The target is an HMA domain-containing protein from Rhodothermales: MDTQTPDTLRFGIEGMTCGGCVASATRALERTPGVTVEQLTLDGPAIVRLADGADQNTVRGAVEGAGFQAVFDAE

The starting antibody Fv, numbered sequentially along each chain, is: VH: EVQLVESGGGLVQPGRSLKLSCLASGSTSRIGSMKWIRQAPGKGLEWVASINSDGSKTYYADTVKGRFTISRDNARNTLYLQMTSLRSEDTALYYCAAKVFSRFEGSKDFWGPGTVVTVSS VL: EIVLTQSPTTMAASPGEKVTLNCLASSSVDIITWYQQKSGASPKLWIYGTSNLASGVPNRFSGSGSGTSYSLAISSMEAEDVATYYCLHIGDNMQQTFGAGTKLELK

Folding the sequences together gives this model.
Amino acid sequence: MDTQTPDTLRFGIEGMTCGGCVASATRALERTPGVTVEQLTLDGPAIVRLADGADQNTVRGAVEGAGFQAVFDAE
Amino acid sequence: EVQLVESGGGLVQPGRSLKLSCLASGSTSRIGSMKWIRQAPGKGLEWVASINSDGSKTYYADTVKGRFTISRDNARNTLYLQMTSLRSEDTALYYCAAKVFSRFEGSKDFWGPGTVVTVSS
Amino acid sequence: EIVLTQSPTTMAASPGEKVTLNCLASSSVDIITWYQQKSGASPKLWIYGTSNLASGVPNRFSGSGSGTSYSLAISSMEAEDVATYYCLHIGDNMQQTFGAGTKLELK
């Protein structure tokens, strides 16, 4: 039995300097196919679940499209 | 893991300048934002300044704005704090801190042991 | 400009005792961060996003709160929990304000 388990990606978002910025980043990520936001706070990591072929570049595109910068661990 | 070591502290007279450095070593390729936090003898923590991962954005406490400049040189893995017009109120142990994001562990903070700045006549 | 008032200033607890440390904000805030600092050591991130334990923090710790009232709790005091705990608020333009700290001692 091979059950596909969604990947969890932990990363940072810079450029969120206001209260509405967290909401904007969350919305951009939630609208992205295969991306579900688990956690997003100013003082901690952003945590998302990835499915349906979404990967780090998918997440970067969403975050940068919202006007922020994504910061990732090395692969 | 990341290790941070501050340097450049010392005894200086009011009105003088001092430049602090913080050298990062270890697995430094993913250091995100960095900041300076100070602690006066027997007192609590006070945020001084922050800088984002690529150095393009800087932020300062009102108490140091206009007198202190934070910068970083990512090629040398070094954070700086240029302090001018020093006052006795700036006397403190100055900590360097860095945020590192790990896809396995999330967010981790690394702090150095601090460097002592004493501003006295 | 947010002021964080931590209470009590000093607290002593016996091993096994429940401990609650308070952080009161001068106006409503969204989240509070907590740091632990042991005597002679650098601070460590302890709790972020109000309620998330940092890596390596024992499960006996918890964080909670909303609006102006936030707390850090220890379900069962241990000797290694002796430290000063600071709350922190990160506001607009990344402005950061620490509370004055609560010193937790072993009774």

All structures and outcomes here are computed predictions, not measurements.

Problem 1. VL Ile31 rests against target Asp43, while VL Met94 grazes target Met16 and Thr17. What does VL Ile31Arg + Met94Leu do?

Solution. Predicted affinity falls sharply, so the starting design remains the incumbent. No reliable pose emerges, and neither mutation can be blamed alone.

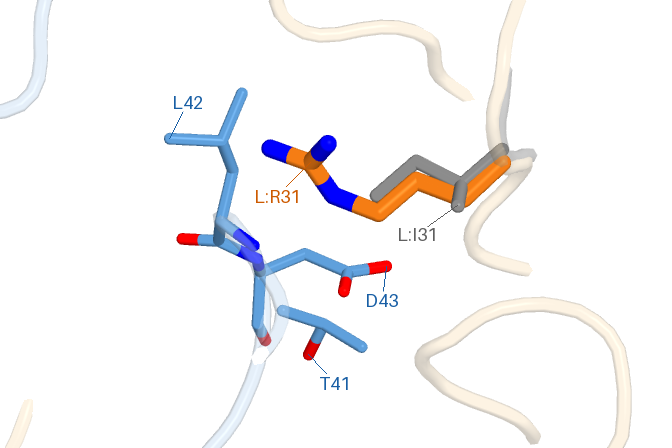
VL Ile31Arg is overlaid on the earlier pose, with the old side chain gray, the new one orange and target Thr41, Leu42 and Asp43 blue. Throughout, dashed lines are the polar contacts of just the one model drawn; the text counts only contacts that most of the models share.

Problem 2. VH Arg103 lies against target Asp73 and hydrogen-bonds to it through its own backbone. How does Arg103Ser fare?

Solution. It is a much poorer predicted binder, with no dependable pose. Serine could keep the backbone bond, so arginine's length or positive charge probably matters beside this acidic residue.

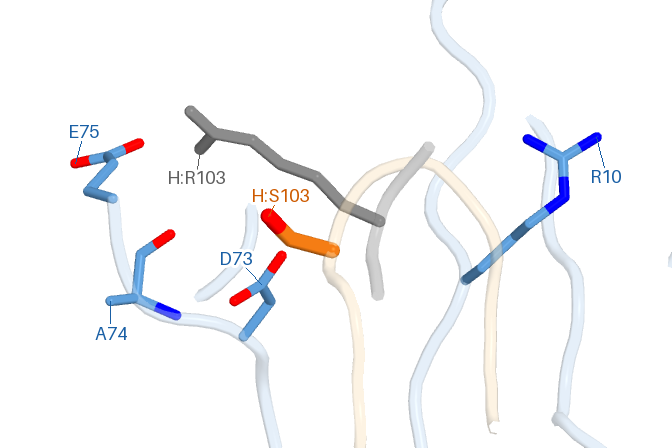
VH Arg103Ser is overlaid on the earlier pose near target Arg10, Asp73 and Glu75.

Problem 3. VH Ser53 hydrogen-bonds to target Glu14 through backbone and side chain. What follows from Ser53Asp?

Solution. By the model, binding becomes far less likely. The placement is uncertain, but exchanging a hydroxyl donor for a negative charge plausibly repels the glutamate.

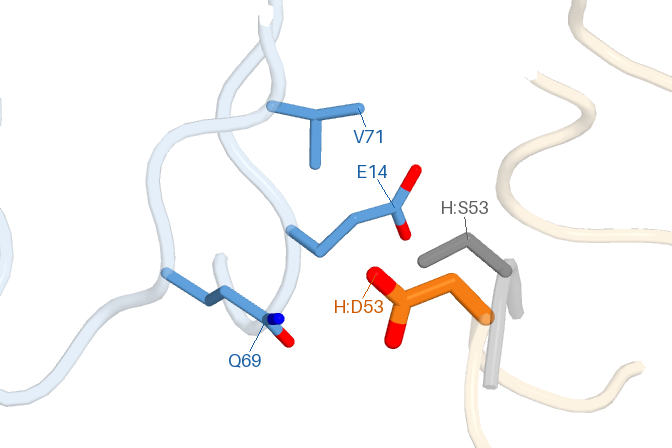
VH Ser53Asp is shown with target Glu14, Gln69 and Val71.

Problem 4. VH Phe104 and Glu105, in CDR-H3, only brush target Arg10. What does Phe104Trp + Glu105Trp do?

Solution. Predicted affinity rises, and this design becomes the incumbent. Both tryptophans still only brush Arg10, but the VH Arg103 backbone gains a hydrogen bond to it. VL Ile31 and Ile90 now meet target Leu42, with Ile90 leaving target Asp43. The larger rings may act indirectly, by shaping the loop.

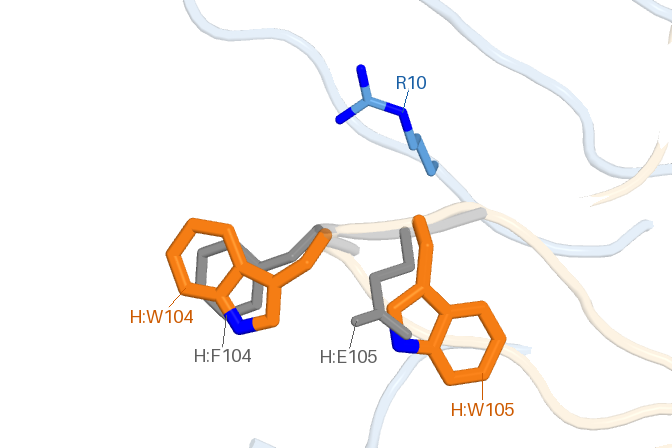
VH Phe104Trp + Glu105Trp is shown with target Arg10.

Problem 5. VH Trp104 makes only glancing contact with target Arg10. What happens with the reversion Trp104Phe?

Solution. The design is far less likely to bind, by the model, and has no convincing pose. Tryptophan therefore matters here, at least alongside VH Trp105, although its contacts do not explain why.

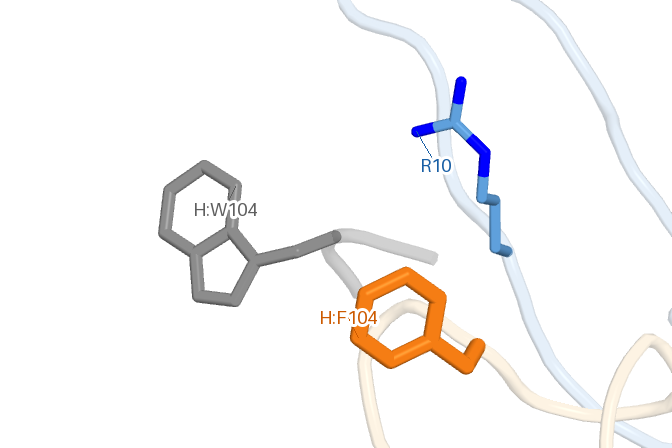
VH Trp104Phe is overlaid on the earlier pose near target Arg10.

Problem 6. VH Gly106 skims target Arg10 and Pro45, and VL Gly91 skims target Thr17. How does VH Gly106Ala + VL Gly91Asn fare?

Solution. Predicted affinity falls steeply, and the complex cannot be placed with confidence. Either CDR3 loop may need glycine's small size or backbone freedom, but this round cannot say which.

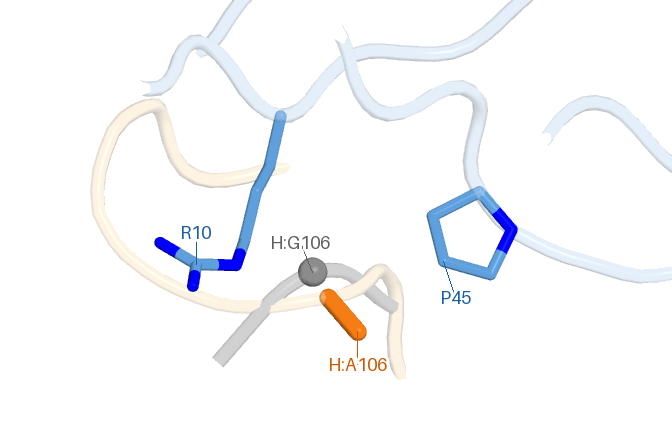
VH Gly106Ala is overlaid on the earlier pose near target Arg10 and Pro45.

Problem 7. VH Ser107 sits against target Pro45. What does Ser107Ile do?

Solution. Predicted affinity is about unchanged, so the incumbent keeps serine. Isoleucine covers target Gly44 as well as Pro45, and VH Ser29 and Arg30 engage target Glu75, while VL Met94 loses its packing against target Thr17. There appears to be room for a larger side chain, with no net benefit.

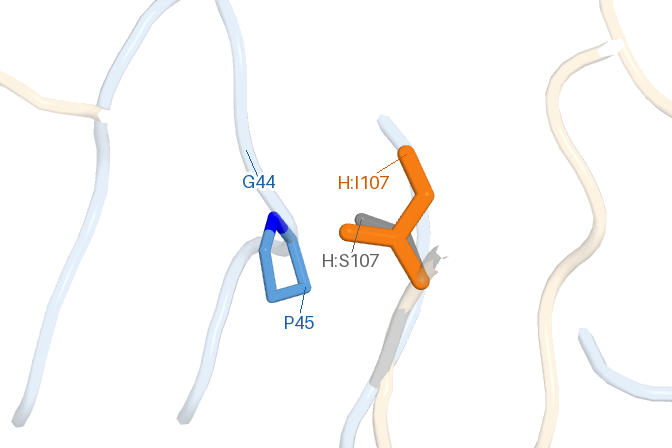
VH Ser107Ile is shown with target Gly44 and Pro45.

Problem 8. The backbone of VL Gly49, in CDR-L2, hydrogen-bonds to target Asp43. What comes of Gly49Tyr?

Solution. The result is a much poorer predicted binder. The pose shifts, with tyrosine touching target Leu42 and bonding to the backbone of target Met16. VH Arg30 loses its salt bridge to target Asp73, and VH Tyr59 leaves target Thr17. The ring probably cannot fit the original arrangement.

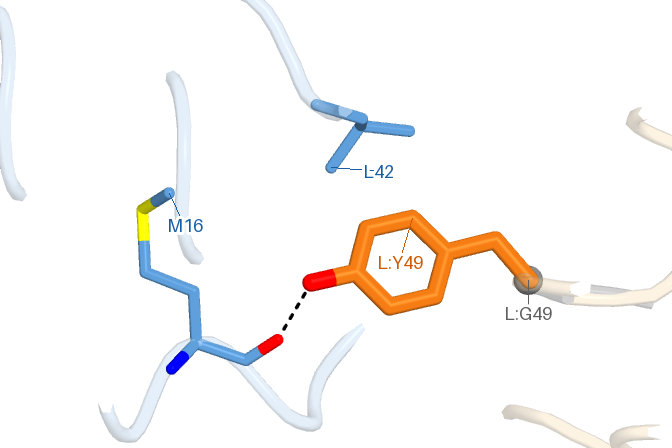
VL Gly49Tyr is shown near target Met16 and Leu42, with the old binder overlaid on the new pose.

Problem 9. In the incumbent, VL Met94 of CDR-L3 presses against target Thr17. How does Met94Ala fare?

Solution. It is more likely to bind, by the model, and alanine joins the two tryptophans in the new incumbent. Alanine scarcely reaches Thr17. VL Ile90 moves from target Leu42 back to Asp43, and VL Tyr48 loses a hydrogen bond to target Gln39. Removing bulk may let the loop settle more comfortably.

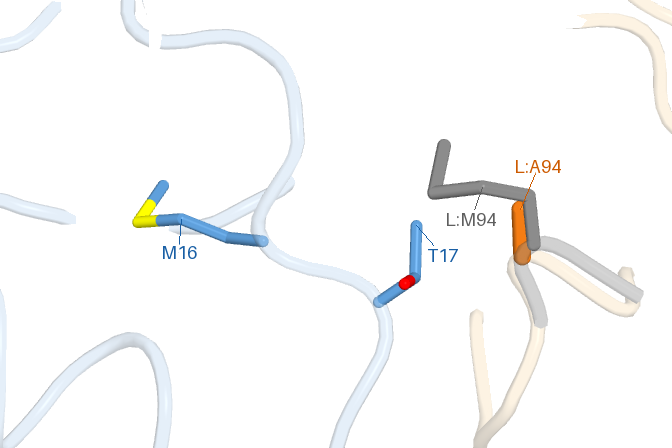
VL Met94Ala is shown with target Met16 and Thr17.

Problem 10. VL Tyr48, a framework residue, lies across target Asp43, Gly44 and Pro45. What does Tyr48Leu do?

Solution. Predicted affinity falls a long way. Leucine reaches only Asp43, and the pose shifts: VH Phe101 slides from target Phe11 toward Ile13 and Glu14, and VH Ser107 leaves target Pro45. The broad ring likely holds this target loop in register.

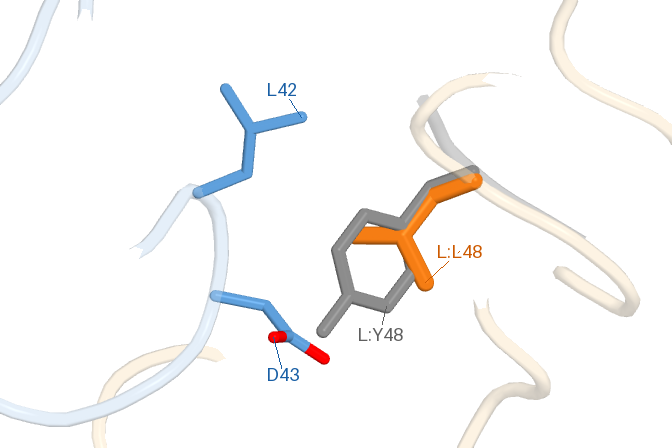
VL Tyr48Leu is shown near target Leu42 and Asp43, with the old binder overlaid on the new pose.

Problem 11. VH Trp105 lightly touches target Arg10. What happens with the reversion Trp105Glu?

Solution. It gives a poorer predicted binder. Glutamate makes no lasting target contact, despite a charge that could suit Arg10. Tryptophan thus contributes here too, perhaps by supporting the loop's shape.

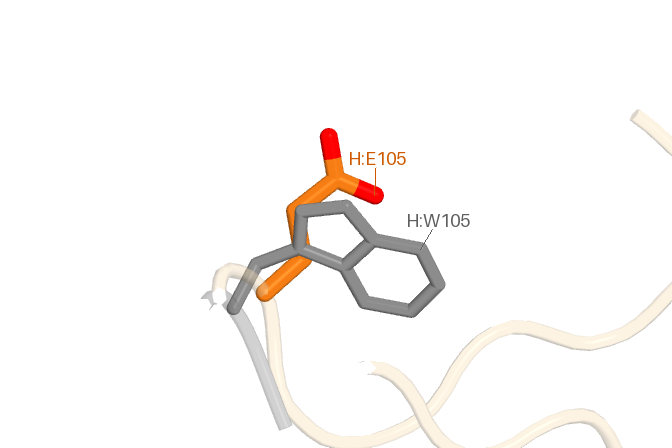
VH Trp105Glu is shown with no target residue close enough to draw.

Problem 12. VH Arg30, in CDR-H1, lies against target Asp73 and Glu75 and forms salt bridges with them. How does Arg30Trp fare?

Solution. Binding is far less likely, by the model, and no trustworthy pose is found. A bulky, uncharged ring probably suits this acidic patch poorly.

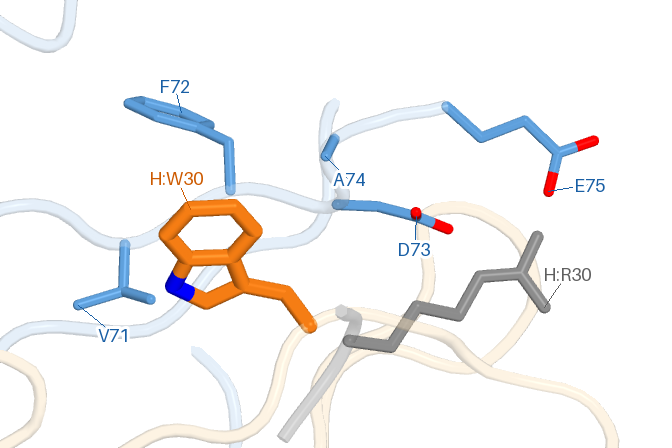
VH Arg30Trp is shown beside target Val71 through Glu75.

Problem 13. VH Arg30 pairs with target Asp73 and Glu75, while VH Asp54 just reaches target Gln69. What does VH Arg30Ala + Asp54Leu do?

Solution. Predicted affinity holds roughly level, and the incumbent stays. Alanine touches Asp73 without the salt bridges, leucine settles against Gln69, and VH Arg103 picks up Glu75. Either the new contacts offset the loss, or the bridges are dispensable and tryptophan's bulk is the trouble in the previous round.

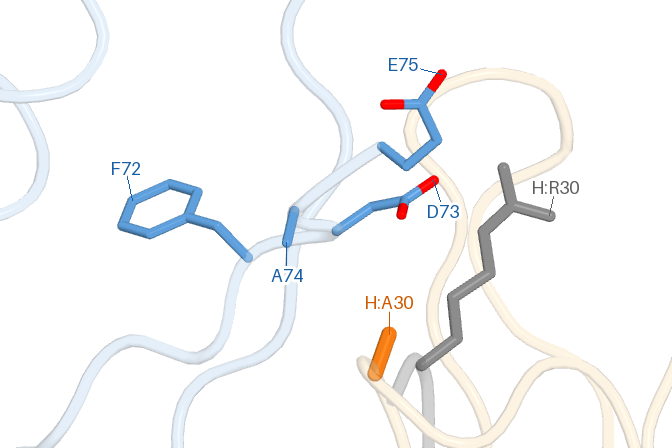
VH Arg30Ala is shown beside target Phe72 through Glu75.

Problem 14. VL Asp92 hydrogen-bonds to the backbone of target Gly19. What follows from Asp92Ser?

Solution. Predicted affinity falls. Serine loses that bond and only grazes target Thr17, and new hydrogen bonds elsewhere do not make up the difference. Aspartate's longer reach probably lets it accept a bond from the backbone amide.

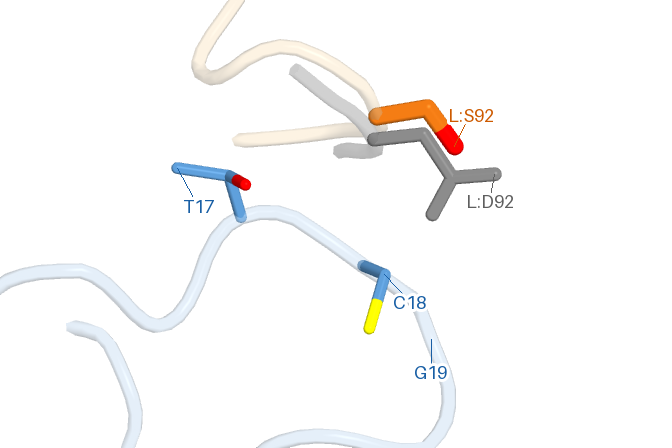
VL Asp92Ser is shown with target Thr17, Cys18 and Gly19.

Problem 15. VH Ser53 hydrogen-bonds to target Glu14, and the VH Arg103 backbone to target Arg10 and Asp73. How does VH Ser53Arg + Arg103Phe fare?

Solution. This is a far poorer predicted binder, lacking a reliable pose. Losing arginine at 103 may hurt as in round 2, but the new arginine at 53 could also be too large.

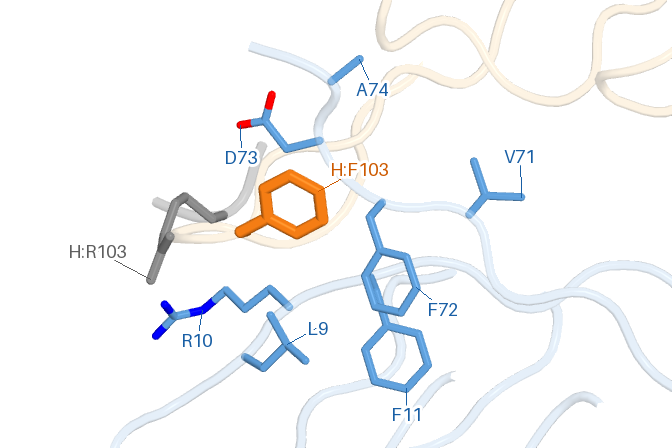
VH Arg103Phe is overlaid on the earlier pose near target Arg10, Phe11, Val71 and Asp73.

Problem 16. VH Asn52 brushes target Glu14 and Gln69, and VH Ser53 bonds to that same glutamate. What does VH Asn52Asp + Ser53Glu do?

Solution. Predicted affinity falls heavily. VH Asp52 finds no stable partner, and VH Glu53 puts its negative charge against target Glu14, without serine's hydrogen bonds. Repulsion would agree with round 3, though the two mutations are not separated here.

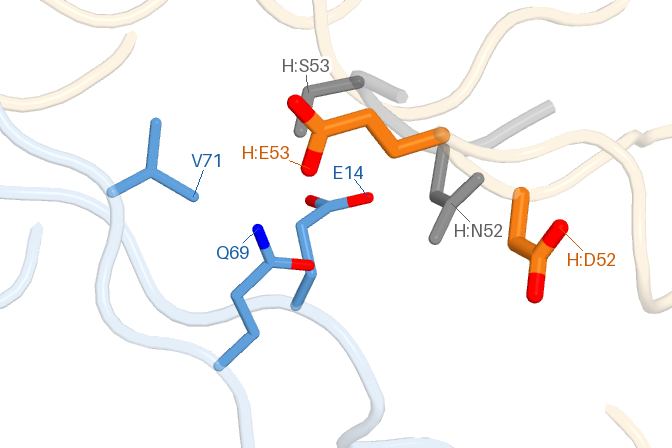
VH Asn52Asp + Ser53Glu is shown with target Glu14, Gln69 and Val71.

The best design overall comes from round 9 and carries VH Phe104Trp + Glu105Trp and VL Met94Ala. It is a better predicted binder than the start, with an interface modelled at moderate confidence: VH: EVQLVESGGGLVQPGRSLKLSCLASGSTSRIGSMKWIRQAPGKGLEWVASINSDGSKTYYADTVKGRFTISRDNARNTLYLQMTSLRSEDTALYYCAAKVFSRWWGSKDFWGPGTVVTVSS VL: EIVLTQSPTTMAASPGEKVTLNCLASSSVDIITWYQQKSGASPKLWIYGTSNLASGVPNRFSGSGSGTSYSLAISSMEAEDVATYYCLHIGDNAQQTFGAGTKLELK

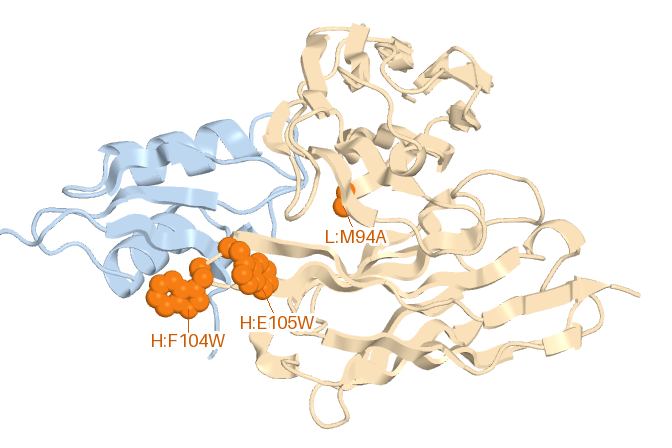
The final complex shows the target in pale blue and the binder in pale orange, with side chains that differ from the start as orange spheres.

In VH, the predictions favor a small hydrogen-bond donor, Ser53, facing target Glu14, and Arg103 beside target Asp73. They prefer tryptophan at VH 104 and 105, despite little direct contact. VH Phe101 covers target Phe11, Gly12 and Val71, though no mutation tests it. VH Arg30 complements target Asp73 and Glu75, but alanine is tolerated there alongside VH Asp54Leu, and VH 107 accepts serine or isoleucine.

In VL, the predictions favor aromatic Tyr48 and tiny Gly49 at the target's Asp43 loop, which VL Ile31, Thr33 and Ile90 also contact. Near target Thr17 and Gly19, they favor VL Asp92 as a hydrogen-bond acceptor and a small alanine at VL 94, on either side of the backbone bond from VL Asn93. They argue against negative charge facing target Glu14, bulky rings at VH 30 or VL 49, and replacing VH Gly106 and VL Gly91 together.